# Reading a nanobody interface, one mutation at a time

The starting design is a 121-residue nanobody with no settled position on its target, a bAvd-like domain-containing protein from Bacillota. All structures and binding outcomes here are predictions, with no experimental measurements behind them.

Target sequence: MESNKSNLVIYQKYMELIEYTNNILRKYPKSETFALVKECKSTLYAGLRLLIYAIKAYQKNDKLKYLNELDTNLHILKVHIRLSYKYKYISMQNYQTWSSLITNICNMLGGWINSCQKR

Starting nanobody: EVQLVESGGGVVQPGRSLRLSCAASGFTLSKYIMHWVRQAPGKGLEWIGNIDDDGETLYNPSLKSLVTISRDDSTNTLYLQMNSLRAEDTAIYYCARGQYISPGRSLKYYWGKGTLVTVSS

Structure prediction before any mutation:
């Protein structure tokens, strides 16, 4: 059973991810504005939509669907971050911080998924 | 409690290979981003690379061709394979677990005790 405090914590962490991601993406070359930057922002905000649907879903099966889709979105973000480092758009420190933010959310999400599966 | 214990260090001749181990306890290694870092005598910390929770690796570009990071989830152990060792690879080698800390958006690292690798003829 989810509590309002647990939903608030993952929501706050996701908001931190949005802030960090937007700050980093500002520094990408303009050639990426409609490519990697667009894909990263689109995935990021689609994840916010999925998180809110998961929080508000009443039925546990519906909630699991949104949580699994959010998990997939977070993995796609990890690919975007790896590409960003490979293309030298971000520093090693940026990569480590950004990746750790996402992994923290993934760990909370995994706990939420396990809770929903156990009823 | 989180514990990381490195092993496999020692004295090796230049040109040889060495595999370091990092035994993790108190947490599931594959749920975290795990790093290898080294510190040569009198020098600062140098990041070698990491392996993320999906098993994907990234390396310091200056070391990319010389090192390989892997893990064995069944034994909860992290590995660093080093090839074609040179005298400048002499250092204390650490494994580390990165963890994001919300206040101030800082990373905290849980460090192992380190294992000394000495490359000399």
């Amino acid at each position: 059973m989810e509590s309002n405090k647990s939903n608030l914590v993952i929501y706050q962490k996701y908001m931190e991810l949005i802030e960090y991601t937007n700050n980093i993406l500002r520094k990408y070359p303009k050639s990426e504005t409609f490519a990697l930057v667009k894909e990263c922002k689109s995935t990021l905000y689609a994840g916010l939509r999925l998180l809110i649907y998961a929080i508000k879903a009443y039925q546990k099966n519906d909630k699991l669907k949104y949580l699994n889709e959010l998990d997939t979105n977070l993995h796609i973000l990890k690919v975007h971050i790896r590409l960003s480092y490979k293309y030298k758009y971000i520093s090693m420190q940026n990569y480590q911080t950004w990746s750790s933010l996402i992994t923290n959310i993934c760990n909370m999400l995994g706990g939420w998924i396990n809770s929903c599966q156990k009823r | 409690e989180v514990q990381l214990v490195e092993s496999g260090g020692g004295v090796v001749q230049p040109g040889r290979s060495l595999r370091l181990s990092c035994a993790a306890s108190g947490f599931t290694l594959s749920k975290y981003i795990m790093h290898w870092v080294r510190q040569a005598p009198g020098k600062g910390l140098e990041w070698i690379g990491n392996i993320d929770d999906d098993g994907e690796t990234l390396y310091n570009p200056s070391l990319k061709s010389l090192v390989t990071i892997s893990r064995d989830d069944s034994t909860n152990t992290l590995y660093l394979q080093m090839n074609s060792l040179r005298a400048e690879d002499t250092a204390i080698y650490y494994c580390a677990r990165g963890q994001y800390i919300s206040p101030g958006r800082s990373l905290k690292y849980y460090w192992g005790k380190g294992t000394l690798v000495t490359v000399s003829s």

Each step makes one mutation in the best design so far. Residues are numbered sequentially along each chain, not by an antibody scheme, and CDR1, CDR2 and CDR3 are the nanobody's binding loops.

## 1. What does glycine do at position 54?

D54G, in CDR2, gives a predicted loss, so the aspartate stays. Glycine removes a negative charge and loosens the backbone, but neither version can be placed reliably on the target, so contacts cannot explain the result.

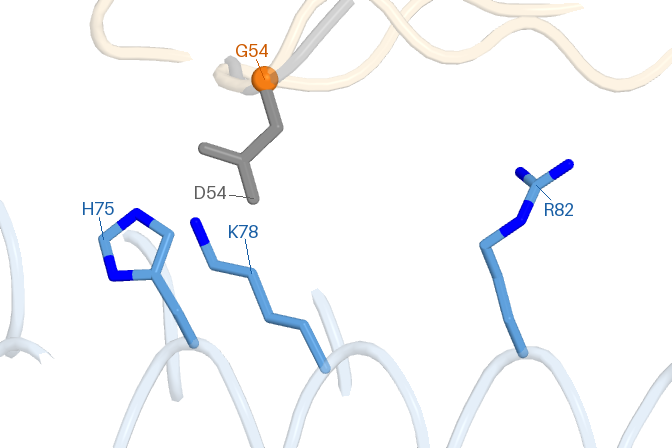
D54G, with the old side chain in gray, the new residue in orange and target residues H75, K78 and R82 in blue. These views use one predicted model apiece and draw its polar contacts as dashes; a bond that most other predictions lack is treated as absent in the text.

## 2. What if glutamine 99 becomes aspartate?

Q99D comes out ahead in the prediction and is carried forward. The nanobody now takes up a defined position, although this CDR3 aspartate makes no lasting contact with the target. Its effect may be indirect, perhaps through the shape of the loop.

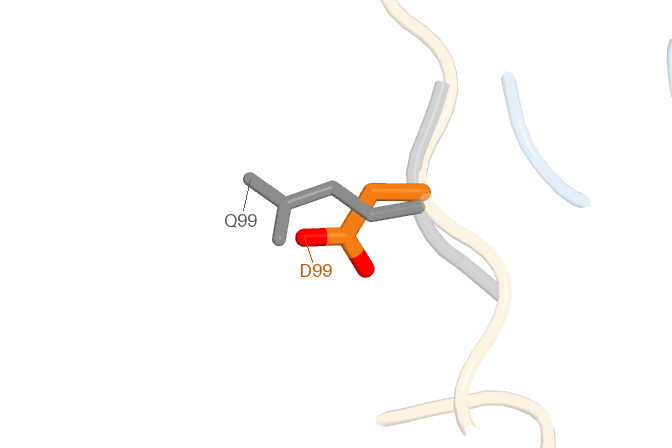
Q99D, with no target residue near enough to be drawn.

## 3. How does tryptophan compare with tyrosine at position 100?

Y100W brings a large predicted loss and is dropped. The CDR3 tyrosine hydrogen-bonds to target E16 and rests against target T97, S100 and L101. With tryptophan, the nanobody no longer has a clear placement. The larger ring may fit poorly, and it lacks tyrosine's hydroxyl.

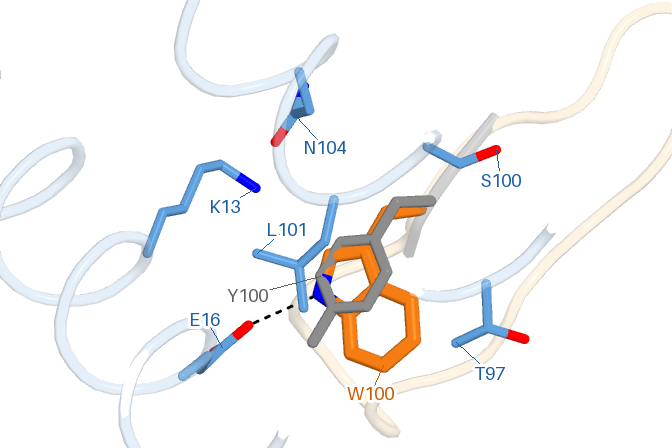
Y100W among target residues K13, E16, T97, S100, L101 and N104.

## 4. What does a longer acid do at position 53?

The D53E variant is expected to be a weaker binder, and D53 remains. This CDR2 aspartate forms a salt bridge with target K78. Glutamate keeps the bridge and adds a hydrogen bond and packing with target T103, so the contacts alone do not account for the loss.

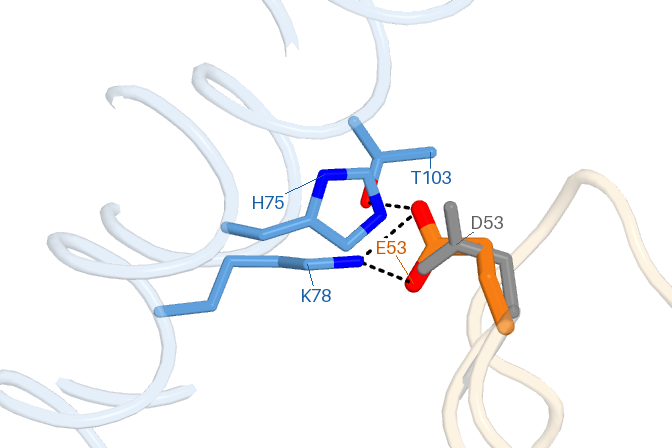
D53E beside target residues H75, K78 and T103.

## 5. What happens with an aromatic ring at position 56?

E56Y is a predicted gain and joins the best design so far. Both residues at this CDR2 position lie against target R82, and with tyrosine the binder's D53 also packs against target T103. A flat ring can cover much of an arginine side chain, which may suit this spot better than a flexible acid does.

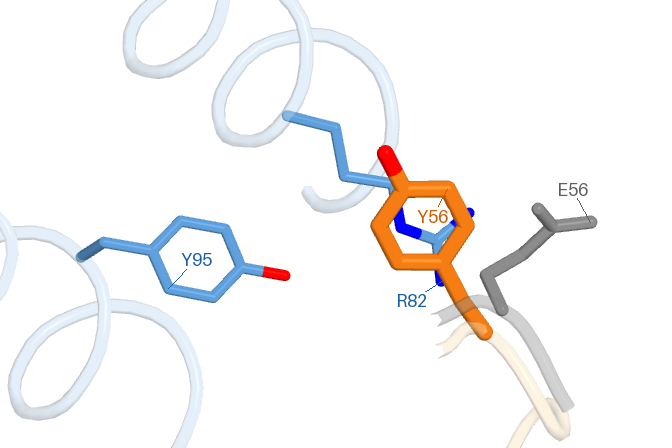
E56Y with target residues R82 and Y95.

## 6. How does leucine fare at position 54?

D54L falls far behind in the prediction and is discarded. In the best design so far, D54 hydrogen-bonds to target H75 and forms salt bridges with target K78 and R82. Leucine can do neither, and the complex loses its defined arrangement. Together with the glycine result, this suggests that the basic patch prefers an acid here.

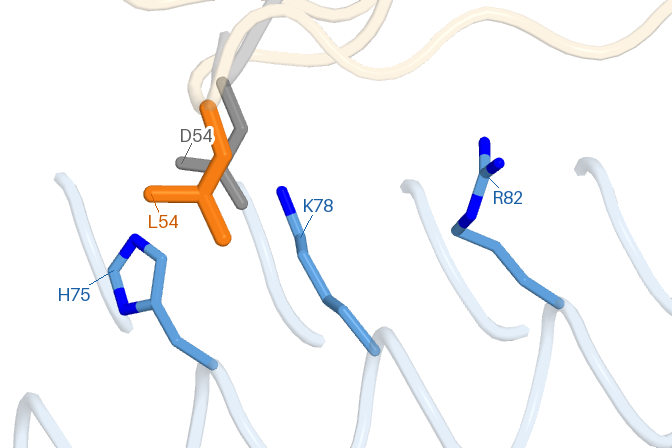
D54L near target residues H75, K78 and R82.

## 7. What follows from reversing the charge at position 52?

With D52K, the nanobody is expected to be a much weaker binder, so D52 is retained. This CDR2 aspartate forms a salt bridge with target R82, whereas the lysine variant finds no reliable position. Repulsion between lysine and arginine is a likely cause.

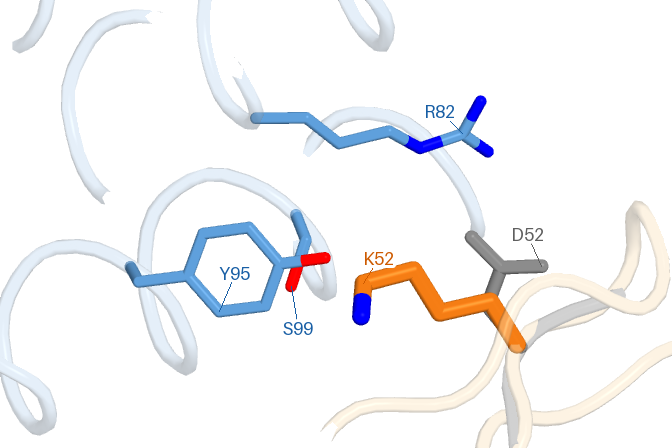
D52K, with the variant laid onto the earlier design's pose beside target R82, Y95 and S99.

## 8. What if proline 103 becomes alanine?

P103A leaves the prediction about level and is not adopted. The CDR3 proline leans on target E16, while alanine has no stable contact. Nearby, binder S102 gains hydrogen bonds to target K13 and E16, binder R105 gains a salt bridge to target E19, and binder I101 loses its backbone hydrogen bond to target K13. These changes may roughly cancel.

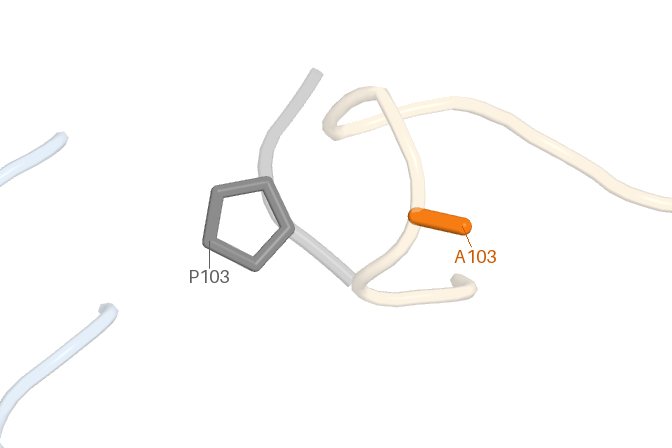
P103A, with the old binder laid onto the new pose and no target residue close enough to draw.

## 9. How does phenylalanine do at position 33?

I33F produces a predicted loss, so isoleucine stays. From CDR1, I33 nestles against target S99, S100 and T103, and of these phenylalanine keeps only S99. The branched side chain probably follows the helix surface better than a rigid ring can.

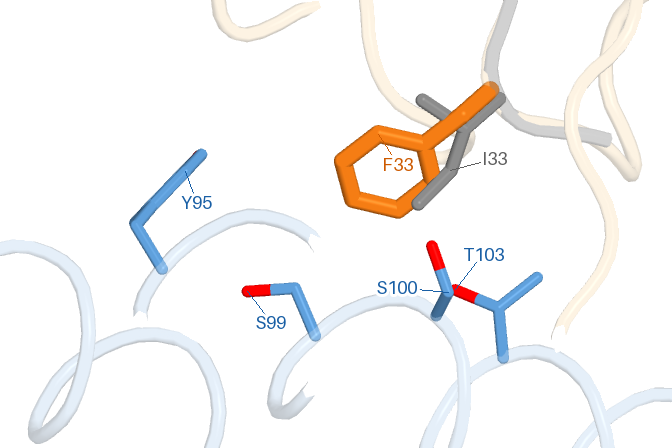
I33F with target residues Y95, S99, S100 and T103.

## 10. What does a small amide do at position 56?

Y56N comes out behind in the prediction and is set aside. Asparagine still touches target R82, but binder D54 loses its salt bridge to that arginine and binder D53 its packing with target T103.

CDR3 contacts shift too: S102 gains hydrogen bonds to target K13 and E16, R105 meets target Y20, and the I101 backbone lets go of target K13. The additions apparently do not make up for the losses.

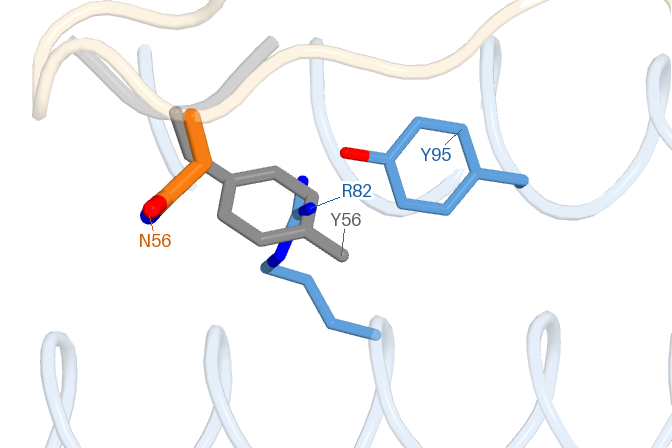
Y56N beside target residues R82 and Y95.

## 11. And what about a longer amide there?

Y56Q is also a predicted loss, leaving tyrosine in place. Glutamine lies against target R82 and binder L107 picks up target T97, but binder D53 again loses its packing with target T103. Of the residues tried at position 56, only tyrosine comes with that contact, so its ring may help seat CDR2.

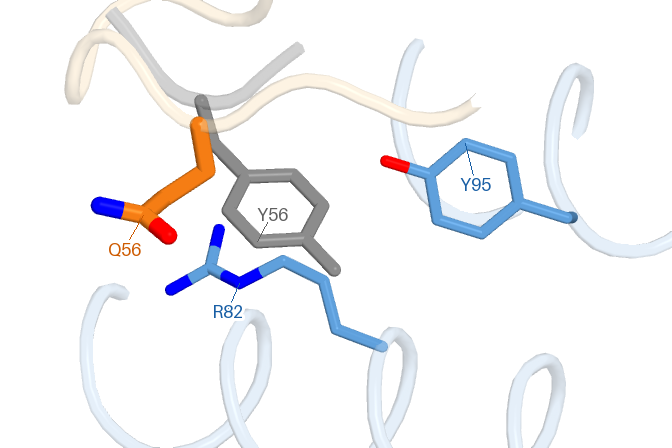
Y56Q beside target residues R82 and Y95.

## 12. What happens when serine 106 becomes glycine?

The S106G variant is expected to be a stronger binder and becomes the best design so far. Neither residue holds a contact with the target, but the CDR3 neighbor L107 now settles against target T97. Glycine may let the loop bend in a way that serine resists.

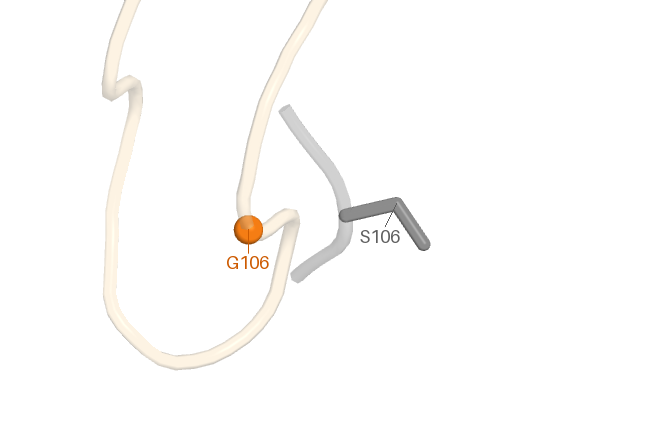
S106G, with no target residue within drawing range.

## 13. How does threonine compare with asparagine at position 50?

N50T yields a predicted gain and is kept. This CDR2 residue only grazes the target, at Y95 and Q96 before and at M92 and Q96 after. Elsewhere, binder D52 gains a hydrogen bond to target Y95, as does the binder's Y100 backbone to target S100, while binder D54 gives up its links to target H75 and K78. The benefit may come from a subtle reseating of the interface.

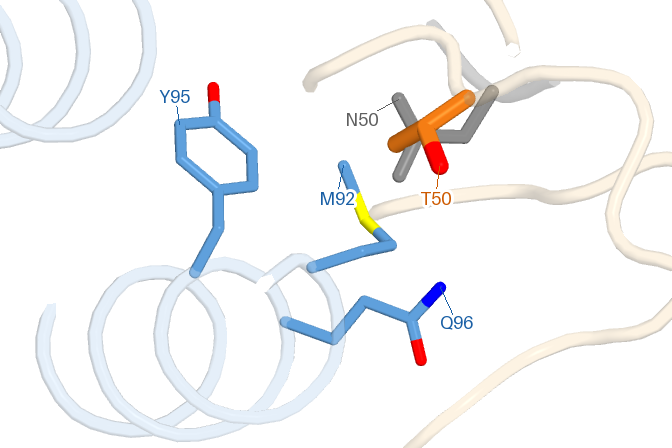
N50T with target residues M92, Y95 and Q96.

## 14. What if lysine 31 becomes serine?

K31S makes no clear difference to the prediction, and lysine stays. This CDR1 position hydrogen-bonds to target N107 through its backbone, which serine does too, so the side chain seems to matter little. The bond from the binder's Y100 backbone to target S100 disappears without evident cost.

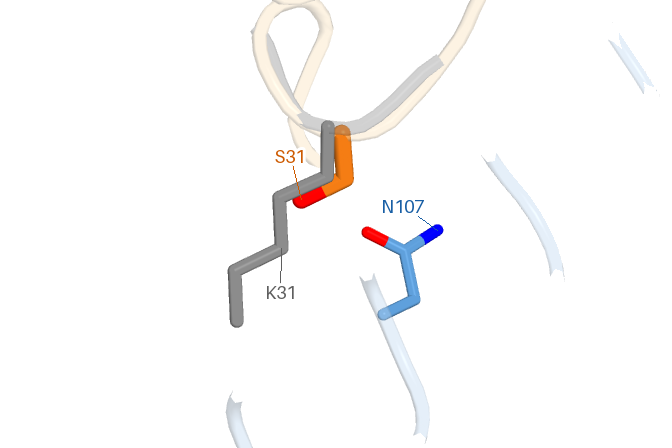
K31S next to target residue N107.

## 15. What does histidine do at position 53?

D53H ends up behind in the prediction and is not kept. Aspartate has a salt bridge with target K78, plus a hydrogen bond and packing with target T103. Histidine hydrogen-bonds to that lysine and rests against it, but loses the bridge and the threonine contacts. Since glutamate also trailed, both charge and short reach probably matter.

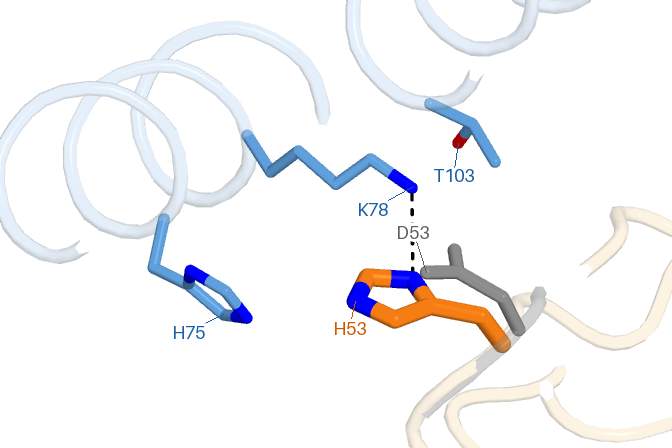
D53H with target residues H75, K78 and T103.

## 16. How does an acid fare at position 101?

I101D is roughly a tie in the prediction, so isoleucine remains. The backbone of this CDR3 residue hydrogen-bonds to target K13 before the mutation and aspartate merely brushes that lysine afterward. Opposite charges near each other do not guarantee a salt bridge.

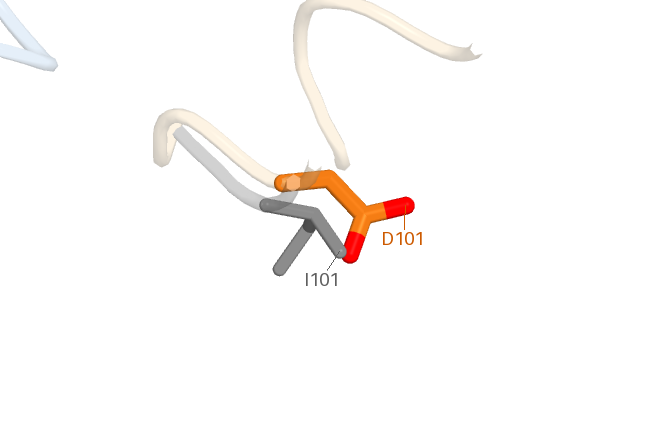
I101D, with no target residue close enough to appear.

## 17. What if tyrosine 100 becomes aspartate?

Y100D causes a large predicted loss and is rejected. The hydrogen bonds to target E16 and S100 vanish, along with packing against target T97, S100 and L101, leaving only a glancing touch on target K13. Binder I33 also loses contact with target S100. Aspartate is probably too small for this space and may be repelled by target E16.

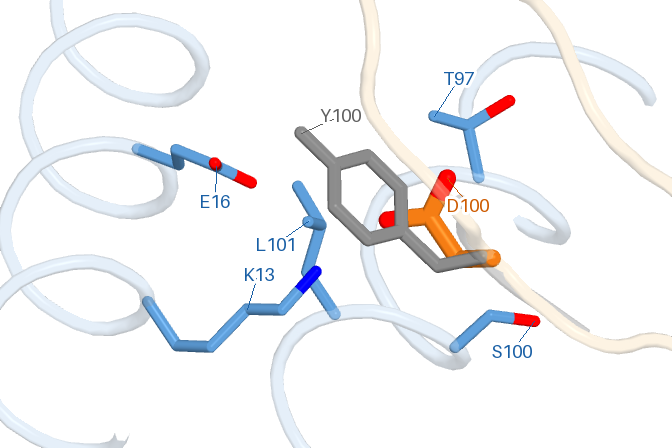
Y100D among target residues K13, E16, T97, S100 and L101.

## What does this target want from a binder?

The best design overall carries N50T/E56Y/Q99D/S106G. It comes out far ahead of the start in the prediction, and its interface is modelled with moderate confidence.

Final nanobody: EVQLVESGGGVVQPGRSLRLSCAASGFTLSKYIMHWVRQAPGKGLEWIGTIDDDGYTLYNPSLKSLVTISRDDSTNTLYLQMNSLRAEDTAIYYCARGDYISPGRGLKYYWGKGTLVTVSS

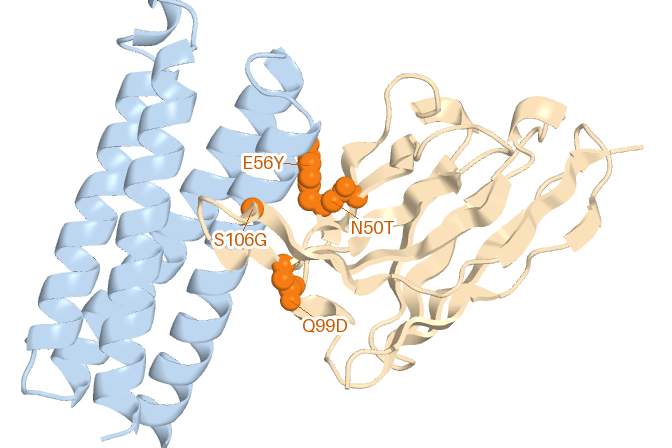
The final complex, with the target in pale blue, the binder in pale orange and side chains that differ from the start as orange spheres.

On this helical surface, the predictions favor acids in CDR2: D52 and D54 facing target R82, and a short D53 reaching target K78 and T103. Beside them, tyrosine suits position 56 better than glutamate or either amide.

They also favor a close fit around target S100, with tyrosine at binder position 100 and isoleucine at 33. The binder's H35, W47, L58 and Y109 extend the interface across target Y85, M92, Y95 and Q96, though none was varied. Binder T50, D99 and G106 appear to help indirectly, while positions 31, 101 and 103 each tolerate the one substitution tried.

The predictions argue against a positive charge at binder position 52, glycine or leucine at 54, glutamate or histidine at 53, phenylalanine at 33, and trading Y100 for either a bigger ring or a small acid.